Student: Which surface of Elongin-B does this antibody Fv cover? Here are the sequences.

Target: MTQSYQDVFLMIRRHKTTIFTDAKESSTVFELKRIVEGILKRPPDEQRLYKDKQLLDEDGKTLGECGFTSQTARPQAPATVVLDLYS

Starting design: VH: EVQLQQSGGELAKPGASVKMSCKSSGYTFTYYRMHWAKQAAGAGLEWIGYINPRNGAAAYNAAFKGKATLAADKSSSTAYMAAAALTSEDSAVYYCARLSMGRMKYWGQGTTLTVSS VL: DVLMTQAPLTLPVSLGDQASISCRSSQAVEDIFGISFLEWYLQKPGQSPALLIYKASNRHSGVPDRFSGSGSGTDFTLKISRVEAEDLGVYYCFQNFNEIHTFGGGTKLEIK

Folding the sequences together gives this model.
């Protein structure tokens, strides 16, 4: 297993959809929304992302500042991000 | 430090157009929507809309569709609001604001528009 | 657009009184986890609006604990336990749940 201590592995869930992706601890919430946009074709300003039922409410915060770490968001046990989309 | 510096006050005649600016500094301009609000004298705040500076996408309050046009220039970190066919009802202070869904809120100082008959 | 209705429009108080301001939305402004996207702002004369409360009940940094927000769904309340002179001004509720955001009509807190 070769995980960079700066890499975080994420499971992004919406309804019955699950997306697995990786990012950096230094990636911002906005950059994660850009990854979601590339996959689901929904722009960042239509997205709400949640960690542990808490809204990630600052697009400029890093994933590390939001509490995602390479020790807790691992390839075999990715951290969960819940996605909600504006209707 | 995050700053939103708005352009100076405007005097206009009915039927004219205006374009006001909001220059931002202290953050990555393209990471945040820029919101605009109107406050006529003696009246409350009305949300006009936002623009996403990254791609130019905008959303408007129904009351301002056809009245206000929002734009952003990434190279100068400046957002703009234009209004045309001005009437005395457009006389107001106009604010730009960076509004997250959380606690980080930044407001410009306001631009006063006076439309005289 | 979601209509935000505040009451009262004007709230005269004596210093030291408790004040209570209501805000009702025409639609729920609550997400899948029950988080209400409802904010309270205070605008003092000659100033830009200042955030007091976000997500219905969270005080912004530096806001005194005499301010409290409550409510969920469509009905929200801002309370000031002991009004001070610096609290005077116009209070606005604001929803940012929908792409189109809306302010309430405002409540002027003033000395009677």

Tutor: The light chain lies across exposed strands, while the heavy chain meets helical segments and an acidic loop. All structures and binding outcomes here are computed, not measured. Residues are numbered sequentially along each chain, not by an antibody scheme, and each round is compared with the parent sequence, the best design so far.

Student: Light Phe33, in CDR-L1, rests against the target's Tyr50, Lys53 and Val82. Tell me whether light Phe33→Ile affects binding.

Tutor: It seems to: predicted binding weakens. No reliable pose emerges, but isoleucine probably cannot cover this patch as a flat ring does.

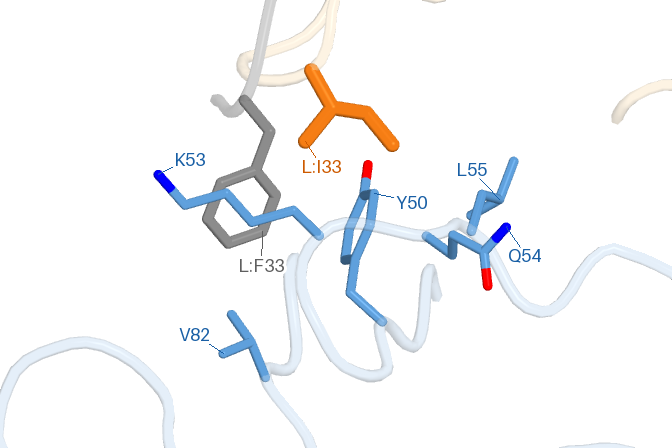
Light Phe33→Ile, with the old side chain gray, the new one orange, and target residues, including Tyr50, Lys53 and Val82, blue. Dashes in these pictures mark polar contacts in a single prediction; the description keeps to bonds found in a majority of the models.

Student: At that same patch, is light Phe33→Glu expected to increase affinity?

Tutor: No; a large decrease is expected. The pose is uncertain, but burying a charge against the target's Tyr50 and Val82 may cost more than nearby Lys53 can repay.

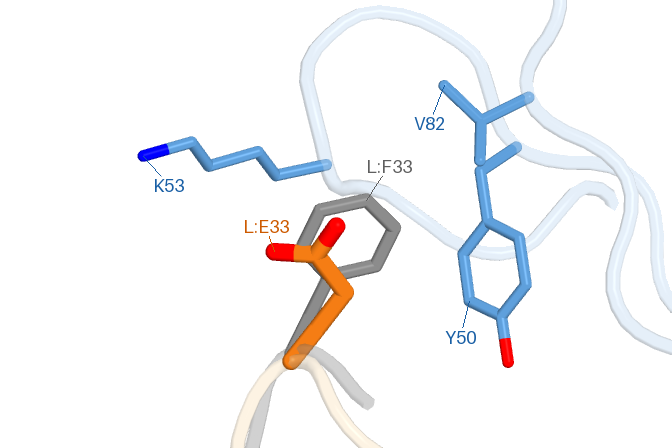
Light Phe33→Glu, laid onto the parent's pose, with target Tyr50, Lys53 and Val82.

Student: Heavy Tyr32, in CDR-H1, hydrogen-bonds to the backbone of target Gly60. True or false: heavy Tyr32→Val together with light Phe33→Val changes binding very little.

Tutor: False; predicted binding deteriorates, and the new contacts are unclear. Neither change is isolated, though losing the light Phe33 ring plausibly contributes again.

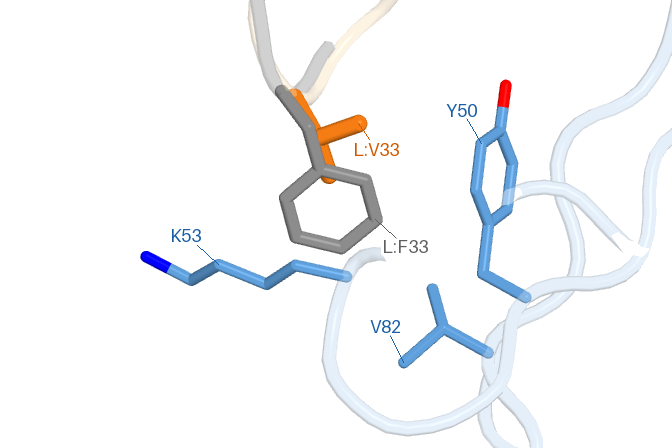
Light Phe33→Val with target Tyr50, Lys53 and Val82.

Student: Heavy Asn52, in CDR-H2, just grazes target Asp45. Tell me whether heavy Asn52→Lys affects binding.

Tutor: It doesn't appear to in the prediction. The lysine forms a salt bridge with target Glu46, but light Phe97 loses its packing against target Arg48. Gain and loss may cancel, and the parent sequence stays.

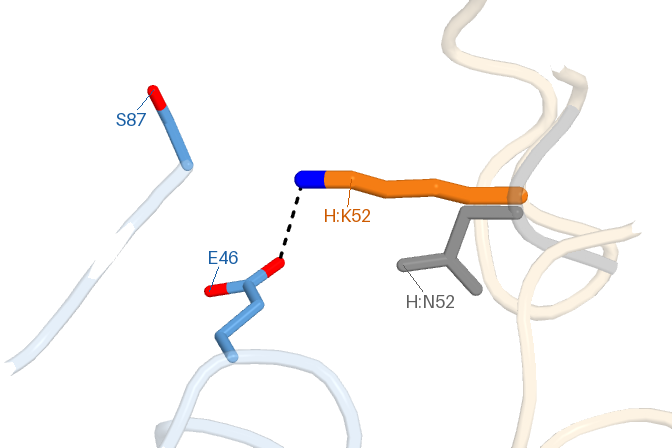
Heavy Asn52→Lys, with the old binder laid onto the new pose beside target Glu46 and Ser87.

Student: Light Ile32, in CDR-L1, leans on target Asp84. Is light Ile32→Tyr expected to increase affinity?

Tutor: No; essentially no change is expected. Tyrosine only brushes that aspartate, so its extra bulk seems to go unused. Isoleucine stays.

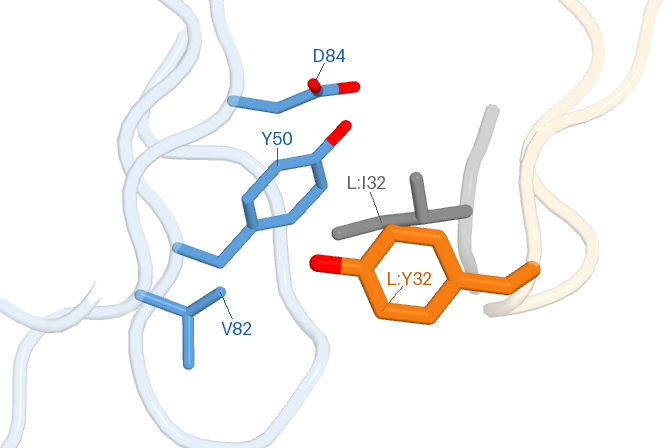
Light Ile32→Tyr with target Tyr50, Val82 and Asp84.

Student: Heavy Tyr31, in CDR-H1, lies against target Phe30 and hydrogen-bonds to Glu31. True or false: heavy Tyr31→Asn changes binding very little.

Tutor: True, as modelled. Asparagine skims the target's Thr28, Phe30, Asp59 and Gly60. Heavy Tyr32 gains packing against target Gly60, while heavy Arg54 loses its salt bridge to target Glu37. The rearrangement apparently breaks even, and the change is not kept.

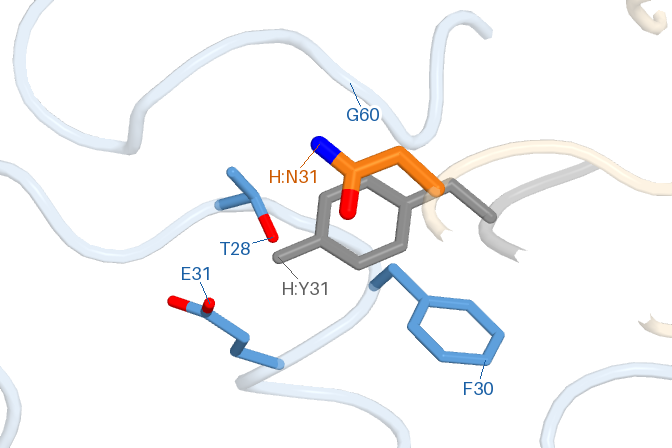
Heavy Tyr31→Asn with target Thr28, Phe30, Glu31 and Gly60.

Student: Heavy Arg103, in CDR-H3, sits near another positive charge, target Lys61. Tell me whether heavy Arg103→Ser affects binding.

Tutor: It seems to: computed binding weakens, despite the removal of an apparent repulsion. Without a dependable pose, contacts cannot explain this. Perhaps arginine suits the loop as a whole, since the target's Asp57, Glu58 and Asp59 are all acidic.

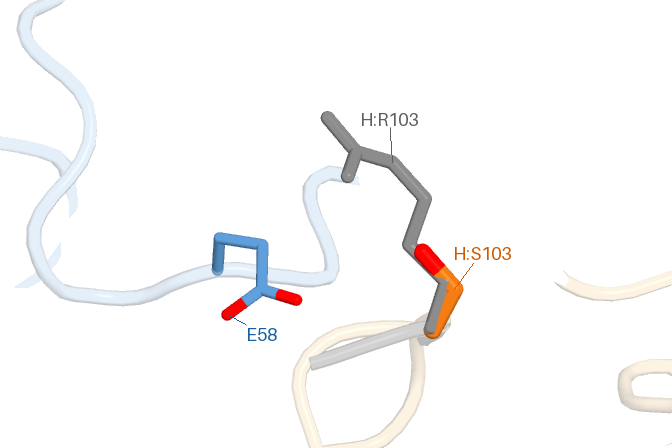
Heavy Arg103→Ser, laid onto the parent's pose, with target Glu58.

Student: Light Glu99, in CDR-L3, has no consistent contact with the target. Is light Glu99→Met expected to increase affinity?

Tutor: Yes, an increase is expected, and this becomes the parent sequence. Methionine settles against target Asp45, the pose shifts, and heavy Arg54 loses its bridge to target Glu37. Replacing a negative charge with a flexible, neutral side chain probably lets this loop approach the aspartate.

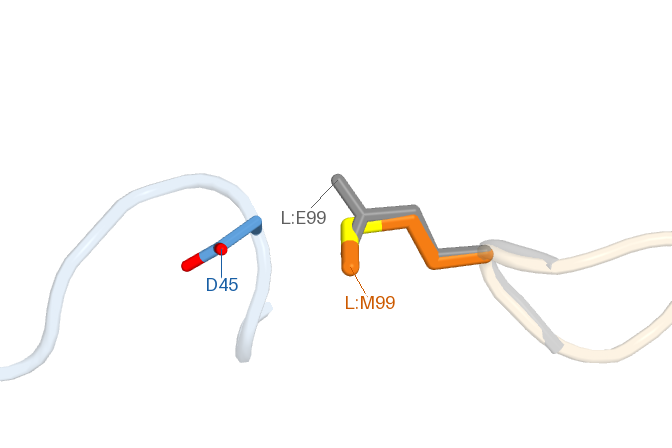
Light Glu99→Met, with the old binder laid onto the new pose beside target Asp45.

Student: Heavy Asn52 now grazes target Phe30, while light Asp31, in CDR-L1, both presses against and hydrogen-bonds to target Tyr50. True or false: heavy Asn52→Leu with light Asp31→Glu changes binding very little.

Tutor: False; predicted binding deteriorates sharply, with no trustworthy pose. Glutamate may be too long to keep the bond to target Tyr50, or leucine may fit poorly in polar surroundings. This round cannot separate the two.

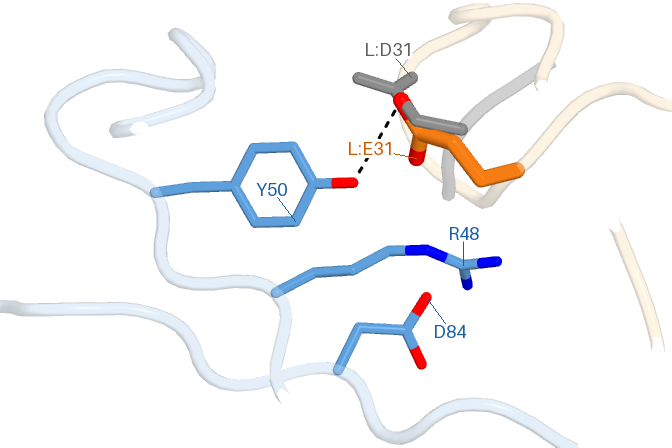
Light Asp31→Glu with target Arg48, Tyr50 and Asp84.

Student: Heavy Tyr31 now rests on target Thr28 and Gly60, and its backbone hydrogen-bonds to that glycine's backbone. Tell me whether heavy Tyr31→Gln affects binding.

Tutor: It doesn't appear to in the model. Glutamine stays against target Gly60 and hydrogen-bonds to Glu65. Like asparagine earlier, it suggests that neutral polar residues are tolerated here. Tyrosine stays.

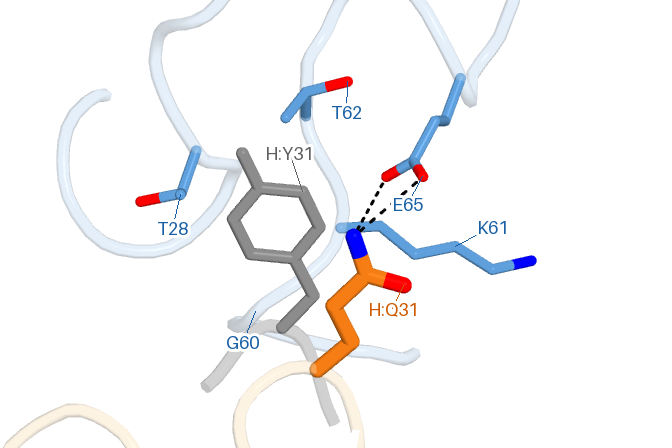
Heavy Tyr31→Gln with target Thr28, Gly60, Lys61, Thr62 and Glu65.

Student: Heavy Arg54, in CDR-H2, now forms a salt bridge with target Glu31, and heavy Gly102, in CDR-H3, hydrogen-bonds through its backbone to target Asp57. Is heavy Arg54→Ile with heavy Gly102→His expected to increase affinity?

Tutor: Yes, an increase is expected, and both changes carry forward. Isoleucine nestles against target Phe30 and Asp59. Histidine keeps the backbone bond and adds packing against target Leu55 and Asp57. Heavy Tyr31 also gains contact with target Lys61 and a hydrogen bond to Glu65, and heavy Asn52 bonds to target Asp59. A closer fit probably outweighs the lost salt bridge, though neither change can take the credit alone.

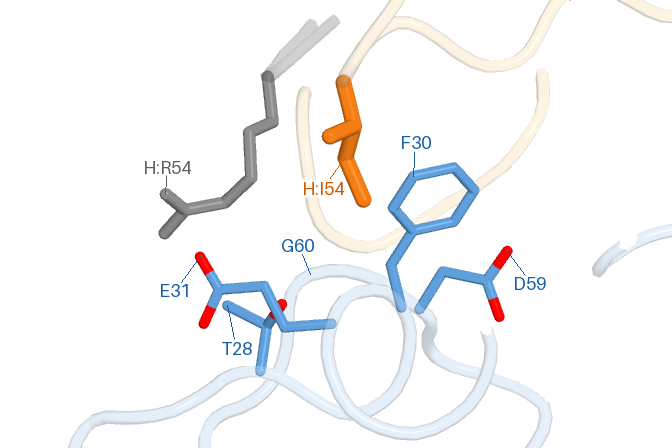
Heavy Arg54→Ile with target Thr28, Phe30, Glu31, Asp59 and Gly60.

Student: Heavy Tyr32 now lies against target Glu58 and hydrogen-bonds to it. True or false: compared with the parent sequence, heavy Tyr32→Trp changes binding very little.

Tutor: False; modelled binding deteriorates. Tryptophan keeps the packing but not the hydrogen bond. Heavy His102 gains a bond to target Asp57 as heavy Ser100 loses one, and heavy Arg103 gives up both its salt bridge to target Glu58 and its closeness to Lys61. The larger ring, lacking a hydroxyl, probably disturbs this polar network.

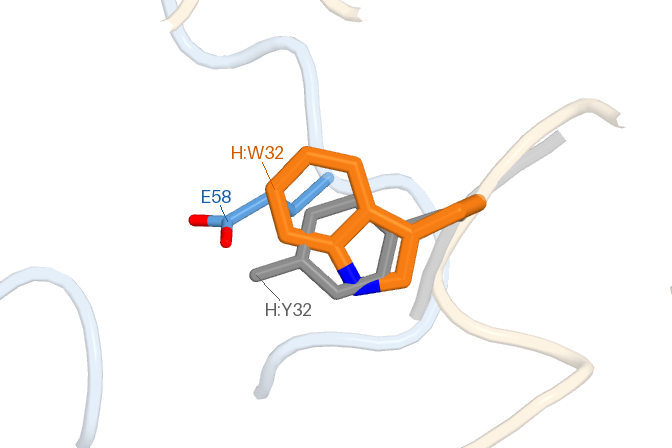
Heavy Tyr32→Trp with target Glu58.

Student: Heavy Met101, in CDR-H3, touches target Leu55 and bonds through its backbone to Asp57. Tell me whether heavy Met101→Thr affects binding.

Tutor: It seems to: predicted binding improves, giving a new parent sequence. Threonine keeps the backbone bond and adds a side-chain hydrogen bond to target Asp57. Its own position and heavy His102 lose their packing against target Leu55, heavy Ser100 loses its bond to target Asp57, and heavy Arg103 its bridge to target Glu58. A short hydroxyl donor may suit the aspartate well enough to outweigh those losses.

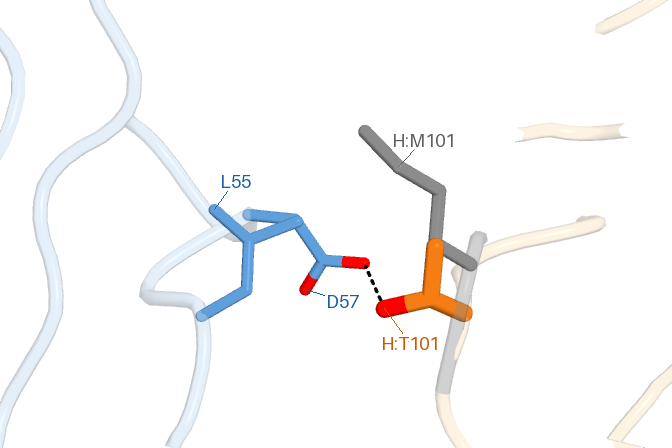
Heavy Met101→Thr with target Leu55 and Asp57.

Student: Heavy Tyr31 now lies against target Gly60, Lys61 and Glu65, hydrogen-bonding to the glutamate. Heavy Leu99, in CDR-H3, makes no lasting target contact. Is heavy Tyr31→Asp with heavy Leu99→Phe expected to increase affinity?

Tutor: No; a large decrease is expected. Neither new residue holds a contact with the target. Aspartate gives up the tyrosine's interactions and may be repelled by this acidic surface, though phenylalanine could share the blame.

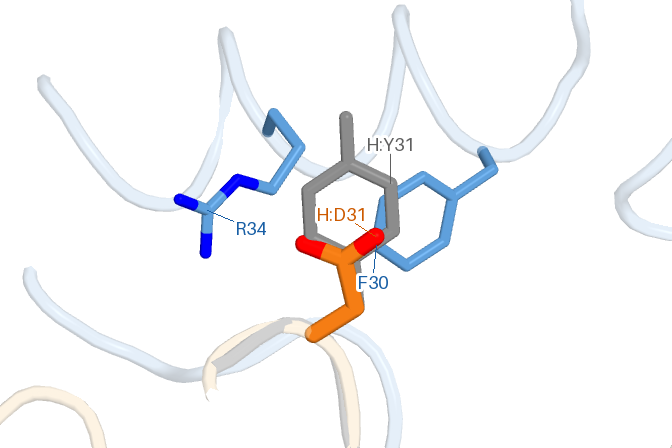
Heavy Tyr31→Asp, with the old binder laid onto the new pose beside target Phe30 and Arg34.

Student: True or false: heavy Leu99→Phe alone, replacing that noncontacting leucine, changes binding very little.

Tutor: False; predicted binding deteriorates, though less than with the pair, suggesting that the aspartate does harm of its own. Phenylalanine brushes target Asp57, and heavy His102 regains packing against target Leu55 and a backbone bond to Asp57. These contacts don't explain the decline; the ring might crowd the base of CDR-H3.

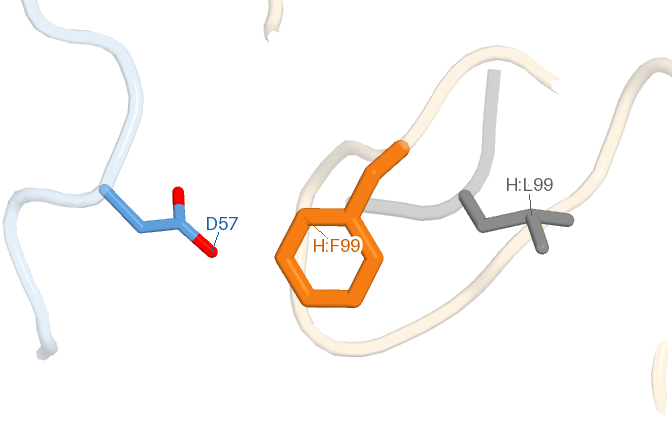
Heavy Leu99→Phe with target Asp57.

Student: Which design comes out best overall?

Tutor: The one carrying light Glu99→Met and heavy Arg54→Ile, Met101→Thr and Gly102→His. It is predicted to bind far better than the starting design, with moderate confidence in the modelled interface.

Final design: VH: EVQLQQSGGELAKPGASVKMSCKSSGYTFTYYRMHWAKQAAGAGLEWIGYINPINGAAAYNAAFKGKATLAADKSSSTAYMAAAALTSEDSAVYYCARLSTHRMKYWGQGTTLTVSS VL: DVLMTQAPLTLPVSLGDQASISCRSSQAVEDIFGISFLEWYLQKPGQSPALLIYKASNRHSGVPDRFSGSGSGTDFTLKISRVEAEDLGVYYCFQNFNMIHTFGGGTKLEIK

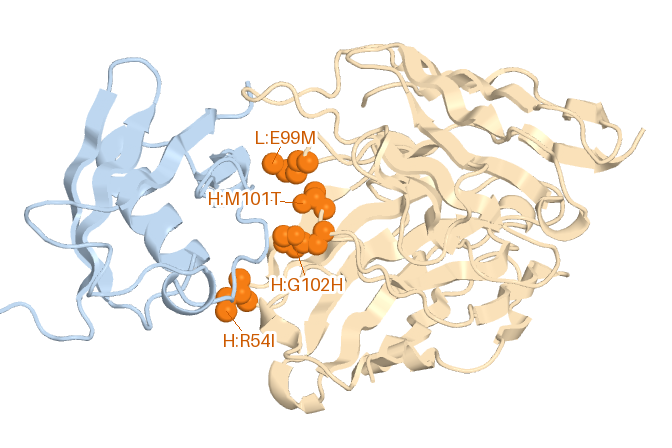
The whole final complex, with the target pale blue, the binder pale orange, and side chains that differ from the start as orange spheres.

Student: What does this target want from a binder?

Tutor: Over the strands, the predictions favor an aromatic ring at light 33, covering target Tyr50, Lys53 and Val82. Beside it, the short light Asp31 hydrogen-bonds to target Tyr50, while light Phe37 and Phe97 cover target Leu55 and Arg48. Near target Asp45, they favor neutral methionine over an acid at light 99.

Along the acidic loop, they favor hydrogen-bond donors: heavy Thr101 for target Asp57, heavy His102 for Asp57 and Glu58, and heavy Asn52 and Arg33 for Asp59. Nonpolar heavy Ile54 suits target Phe30, although its benefit is seen only together with heavy His102. Heavy Tyr32 and Arg103 are worth keeping, while heavy 31 tolerates neutral polar replacements, at least in the earlier parent sequences.

The predictions disfavor an aliphatic or acidic residue at light 33, extra bulk at heavy 32 or 99, and probably an acid at heavy 31. They also strongly disfavor leucine at heavy 52 combined with glutamate at light 31.